The starting design was a 90-residue helical minibinder modelled against the SET domain of the histone-lysine N-methyltransferase SETD7 from Halocynthia roretzi.

Target sequence: ELVYAAPSKIPNAGEGLYAKCDVDQDTVMAFYNGVRLKQDEVENRDWSQNSNTISLTDDIAIDVPEEYVSTDNYCASLGHKVNHSFDPNCRYDIYQHPRFGFIKCVRTIRGVSEGDELTVHYT

Starting binder sequence: SKKRMLIDEKKFIEDMIADEDLSNWKEQLKEVMAGSKEILKKLNKEQKALLYLVHNIPAKIKKAGSVSDKNLKKVLSEMADMLQEIIKSV

Binder helix 3 ran from target Pro11 and Asn12, past Phe86, His84 and Tyr122, to the strand containing Thr53 to Ser55. The following binder loop met target Glu43 and, with helices 3 and 4, surrounded target Trp47, while helix 2 reached target Phe86. Each design was compared with its parent, the best design up to that point. All structures and effects were predicted computationally, and none was tested in the laboratory.

Design 1 carried the swap K62L in helix 3, where Lys62 had only grazed target Tyr122 and Thr123. Predicted affinity was much higher, and this design became the parent. Leu62 rested against target Thr123, although binder Ser66 lost its hydrogen bond to target Glu43. Leucine probably offered the threonine methyl group a better nonpolar partner than a flexible, charged lysine had.

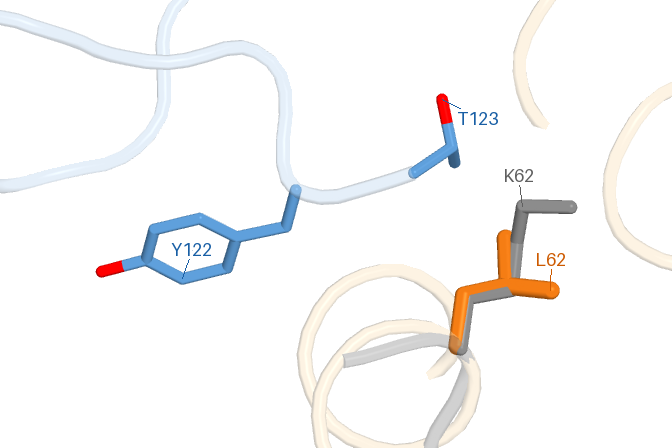
K62L beside target Tyr122 and Thr123, with the old side chain gray, the new one orange and target residues blue. Only one of the repeated predictions is pictured each time, with dashes for its possible hydrogen bonds; the text follows the consensus of the predictions, so the two can differ.

Design 2 combined S36Q+N56G+A64T. Ser36 had brushed target Phe86, Asn56 had no persistent contact, and Ala64 had touched target Trp47 and Thr53 while its backbone hydrogen-bonded to Gln39. The combination came out ahead in the prediction and was carried forward. Thr64 kept those contacts and added target Asn50, while Gln36 and Gly56 remained peripheral. Binder Ser66 regained its bond to target Glu43, though some nearby contacts disappeared. The larger threonine may have contributed, but no swap was isolated.

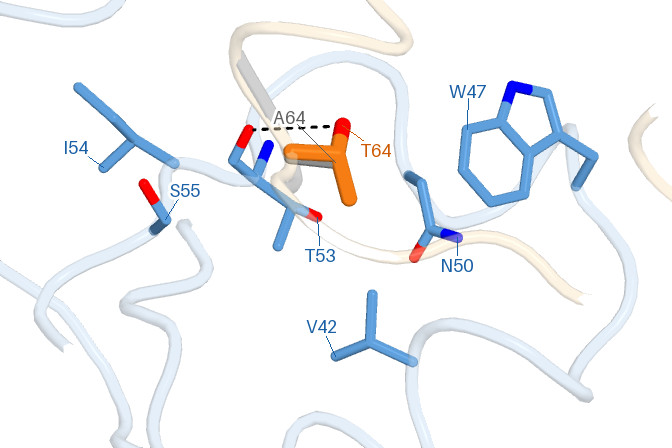
A64T among target Trp47, Asn50 and Thr53.

Design 3 introduced V32I+Q36L+V75L. In helix 2, Val32 had no lasting target contact and Gln36 had skimmed target Phe86; Val75 in helix 4 had leaned on target Trp47. The set was predicted to be neutral, and the parent was retained. Leu75 still met Trp47, whereas Ile32 and Leu36 made no steady contact. Binder Met33 and His55 gained contacts with target His84, without apparent net benefit.

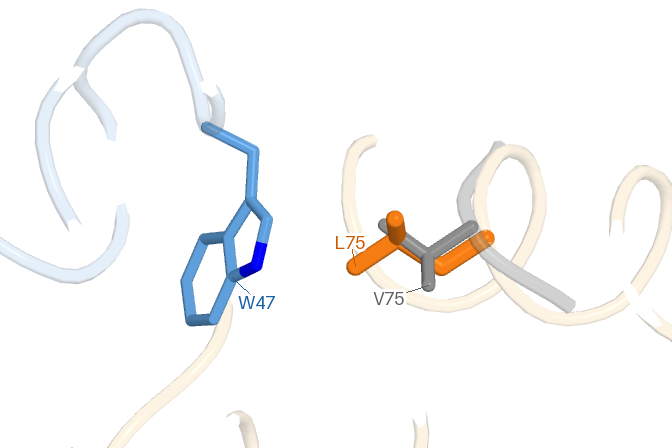
V75L next to target Trp47.

Design 4 tested N71Y in helix 4. Asn71 had hydrogen-bonded to the backbone of target Glu43 and Arg45 and lain against Trp47. The swap was predicted to be strongly deleterious. Tyr71 retained the tryptophan contact but neither bond, and the binder shifted, losing contacts with target Ile10 to Asn12. The compact asparagine amide apparently anchored the binder in a way that a bulky phenol could not.

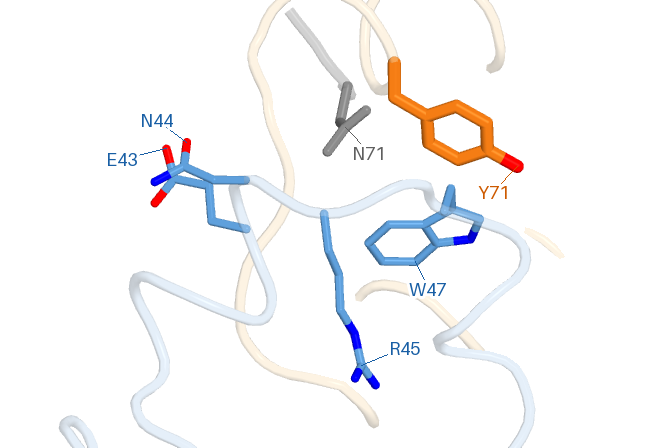
N71Y with target Glu43, Asn44, Arg45 and Trp47.

In design 5, M33Y+S66H+S68H replaced Met33, which had touched target Phe86, and two loop serines. Ser66 had contacted target Gln39 and hydrogen-bonded to Glu43, and Ser68 had bonded to the Glu43 backbone. This design was far inferior by the score, and no reliable binding pose emerged. The histidine rings may have crowded a loop suited to small polar residues, although Tyr33 could also have been responsible.

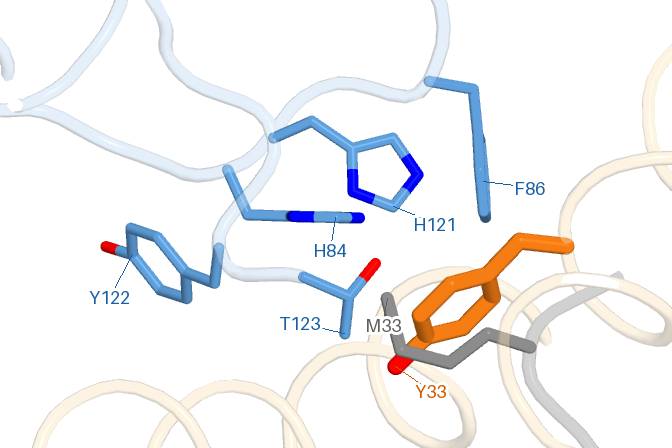
M33Y near target His84, Phe86 and Tyr122.

Design 6 altered helix 3 with L53F+A59L+K63M. Leu53 had touched target Asn12, and Ala59 had sat against target His84 and Tyr122. Lys63 had hydrogen-bonded to target Tyr32, lain along Ile54, Tyr92 and Tyr122, and paired backbones with Ser55. Predicted affinity was much lower, and the binder could not be placed with confidence. Methionine lacked the amino group for bonding to Tyr32, and the larger residues at 53 and 59 may have compounded that loss.

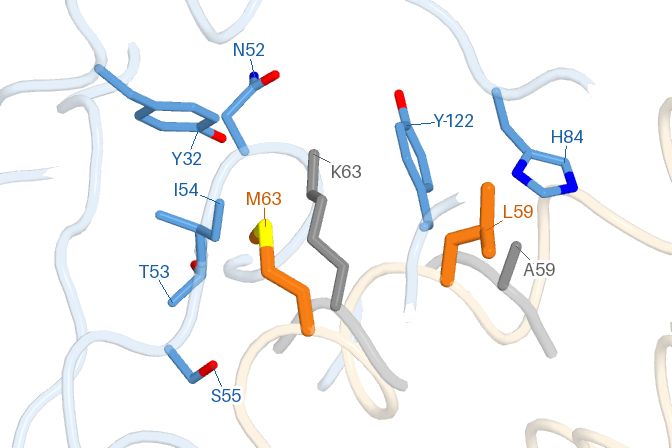
K63M and A59L, overlaid on the parent's pose, with target Tyr32, His84 and Tyr122.

Design 7 comprised L40S+K63L+G65Y. Leu40 had contacted target Phe86, Lys63 had bonded to target Tyr32, and loop residue Gly65 had lightly touched target Gln39 and Ser55. It came out far behind in the prediction, with an uncertain pose. Plausible causes included lost nonpolar cover for Phe86, removal of the lysine amine, and strain from replacing glycine at the helix exit.

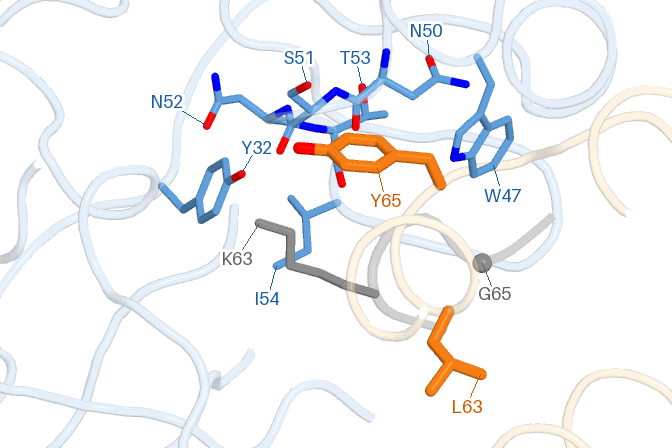
K63L and G65Y, overlaid on the parent's pose, with target Tyr32, Trp47 and Ile54.

Design 8 placed A49T+H55R+K60Q along helix 3, where Ala49 had met target Pro11 and Asn12, His55 target Phe86, and Lys60 target Tyr122. Together the swaps were expected to hurt greatly. No dependable complex was obtained, so contacts could not explain the result. Threonine's weaker helix preference and arginine's length were both possible factors.

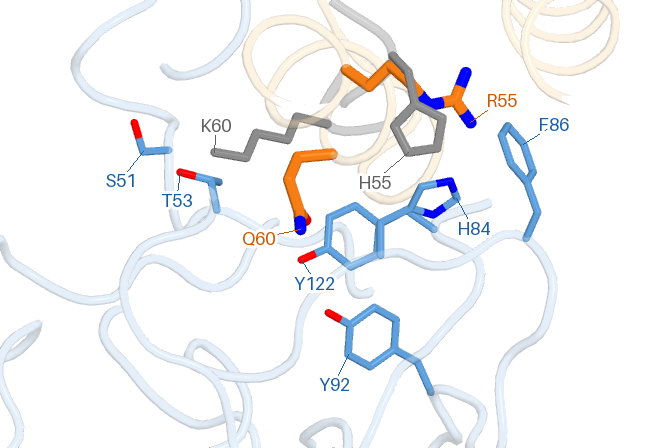
K60Q and H55R, superimposed on the parent's pose, with target Ser51, Phe86 and Tyr122.

Design 9 carried M33L+S66K+V75L. Met33 had rested on target Phe86, Ser66 had touched target Gln39 and bonded to Glu43, and Val75 had met target Trp47. Predicted affinity fell far below the parent's. Each new residue kept its neighbours, but Lys66 made no hydrogen bond to Glu43 despite the opposite charge. Binder Ala49, Lys63 and Thr64 also lost their bonds to target Asn12, Tyr32 and Gln39, respectively. Because V75L had been tolerated in design 3, the other swaps were likelier causes.

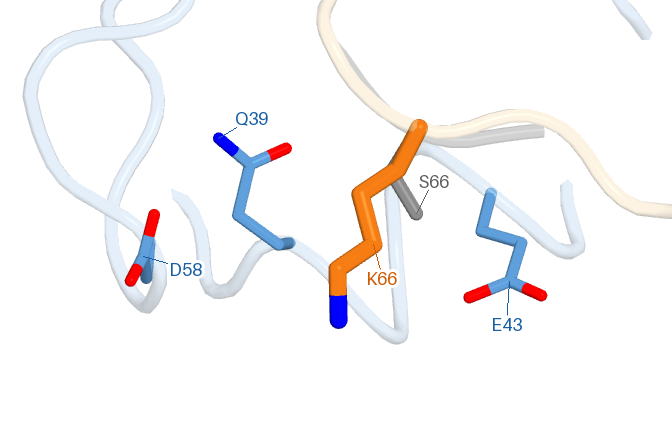
S66K with target Gln39, Glu43 and Asp58.

In design 10, K37R+K60T+V75A changed residues that had lain against target Phe86, Tyr122 and Trp47, respectively. The combination was predicted to be highly deleterious and yielded no trustworthy pose. Shortening binder Lys60 and Val75 may have withdrawn aliphatic surface from the target's rings, though the effect of Arg37 could not be separated.

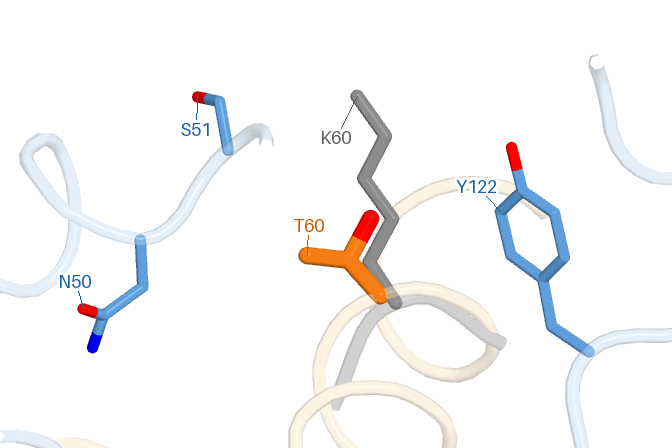
K60T, superimposed on the parent's pose, with target Asn50, Ser51 and Tyr122.

Design 11 introduced K37R+I61F+G65A. Lys37 had contacted target Phe86, Ile61 had adjoined target Trp47, and Gly65 had grazed target Gln39 and Ser55. By the score it was markedly inferior, and its placement was unresolved. Phenylalanine may have been too large beside Trp47, but this design also shared K37R with design 10 and the loss of glycine with design 7.

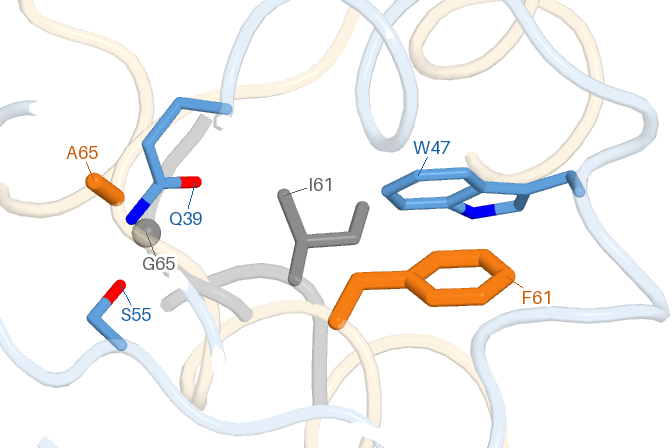
G65A and I61F with target Gln39, Trp47 and Ser55.

Design 12 combined K37F+Y52R+N71E. Lys37 had touched target Phe86, Tyr52 had covered target Ile10 and Pro11, and Asn71 had bonded to the target backbone at Glu43 and Arg45. The prediction put it far behind, without a credible pose. A charged glutamate could not donate hydrogen bonds as asparagine had, consistent with design 4, and removing the aromatic ring from beside Pro11 may have added to the cost.

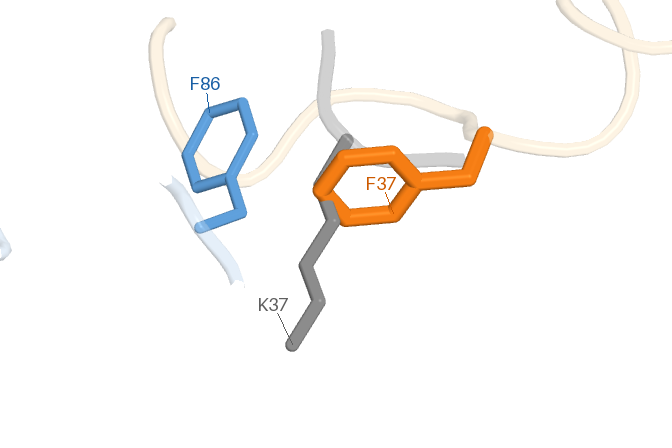
K37F, overlaid on the parent's pose, beside target Phe86.

Design 13 tested M33F+T64Q+V67N. Met33 had met target Phe86, Thr64 had sat among target Trp47, Asn50 and Thr53, and Val67 had also flanked that tryptophan. These swaps were expected to hurt severely, and the modelled arrangement was unreliable. A longer residue at 64 and a polar one at 67 plausibly disrupted the packing around Trp47; as in design 5, a ring at 33 was also suspect.

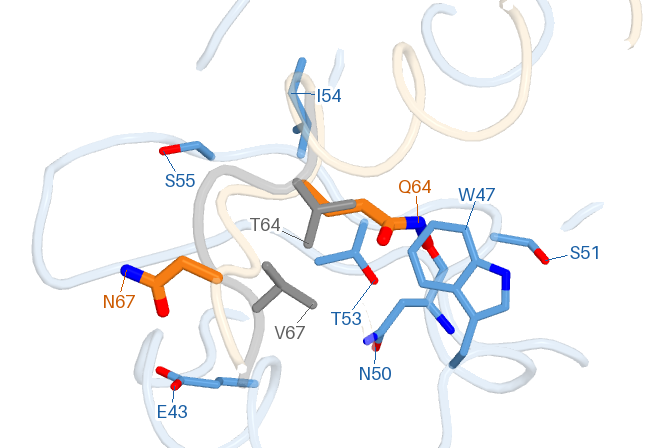
T64Q and V67N with target Glu43, Trp47, Asn50 and Thr53.

Design 14 made the swaps A59L+I61M+L62H in helix 3. Ala59 had faced target His84 and Tyr122, Ile61 target Trp47, and Leu62 target Thr123. Predicted affinity was sharply lower, with no well-defined pose. The design gave up the leucine favored in design 1 and, like design 6, enlarged an alanine that probably allowed the helix to approach closely.

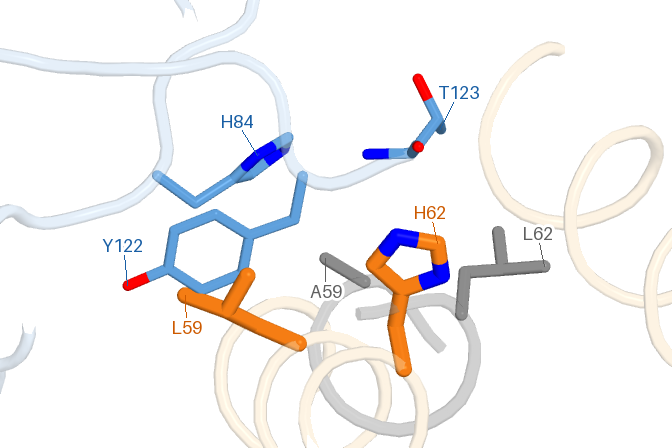
L62H and A59L, superimposed on the parent's pose, with target His84, Tyr122 and Thr123.

Design 15 carried H55A+G56N+T64A. His55 had touched target Phe86, Gly56 had no stable contact, and Thr64 had contacted target Gln39, Trp47, Asn50 and Thr53. The set was predicted to be beneficial, and this design became the parent. Ala55 still met Phe86, Asn56 brushed target His84, and Ala64 gave up only Asn50. Binder Met33 gained contact with His84, and the hydrogen bond from binder Ser66 moved from target Glu43 to Gln39. A smaller residue at 55 may have let the helices settle closer, although the two reversions could also have contributed.

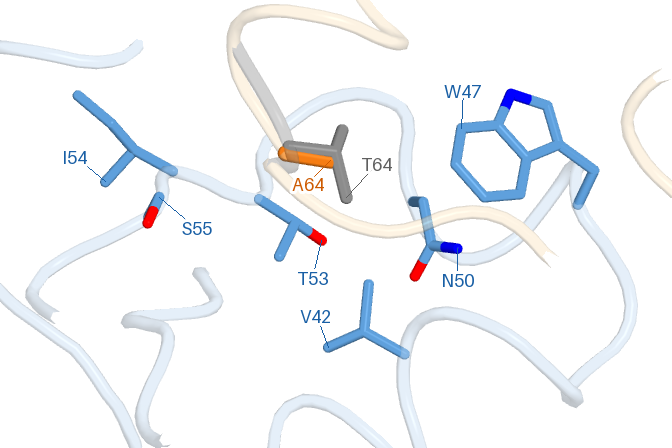
T64A among target Trp47, Asn50 and Thr53.

Design 16 introduced S66T in the loop, where Ser66 had hydrogen-bonded to target Gln39 and touched Glu43. Predicted affinity was essentially unchanged, so the parent was kept. Thr66 contacted target Gln39 and Val42 and bonded to Glu43, but binder Ala64 lost its backbone bond to Gln39. The gains and losses apparently cancelled.

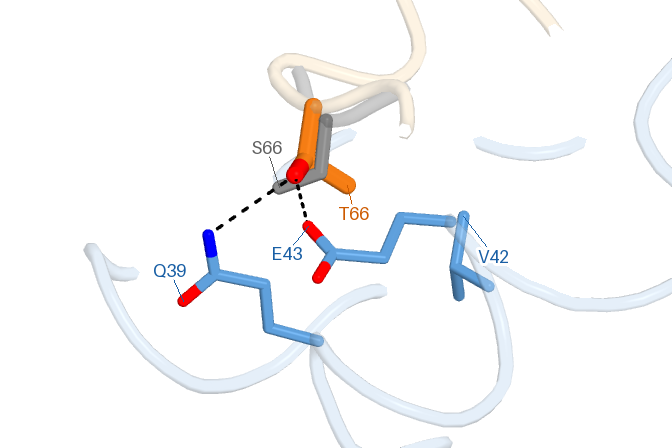
S66T with target Gln39, Val42 and Glu43.

The best design overall was design 15, which differed from the start by S36Q+H55A+K62L. It came out far ahead of the start in the prediction and had a confidently modelled interface.

Final binder sequence: SKKRMLIDEKKFIEDMIADEDLSNWKEQLKEVMAGQKEILKKLNKEQKALLYLVANIPAKILKAGSVSDKNLKKVLSEMADMLQEIIKSV

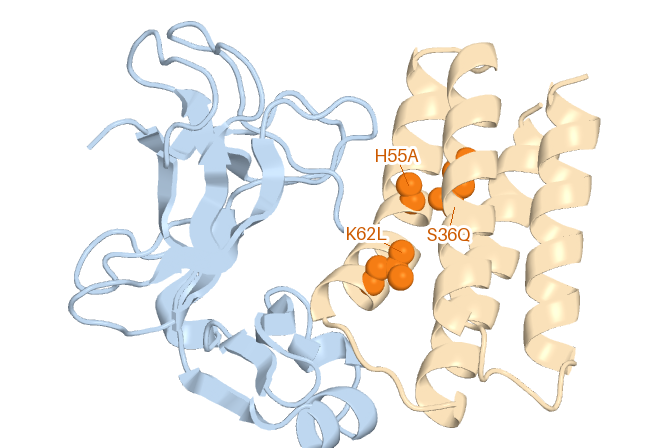
The final complex, with the target pale blue, the binder pale orange and side chains differing from the start as orange spheres.

Overall, the predictions favored a binder that covered the target's exposed rings with modest, mostly aliphatic side chains. Binder Ile61, Ala64, Val67 and Val75 enclosed target Trp47; binder Met33, Lys37, Leu40 and Ala55 surrounded target Phe86; and binder Ala59 and Lys60 lay against target Tyr122. Binder Tyr52 covered target Ile10 and Pro11. The clearest single-position preferences were leucine at 62, against target Thr123, and asparagine at 71, bonding to the target backbone. The favored interface also included binder Lys63 bonded to target Tyr32, binder Ser68 on the backbone of target Glu43, serine or threonine at 66, and a salt bridge from binder Lys74 to target Asp46.

The predictions argued most directly against tyrosine at binder position 71. On the weaker evidence of combined swaps, they also disfavored replacing Lys60, Lys63 or Gly65, adding bulk at 59, 66 or 68, placing an aromatic residue at 33, and making the nonpolar enclosure of target Trp47 smaller or more polar.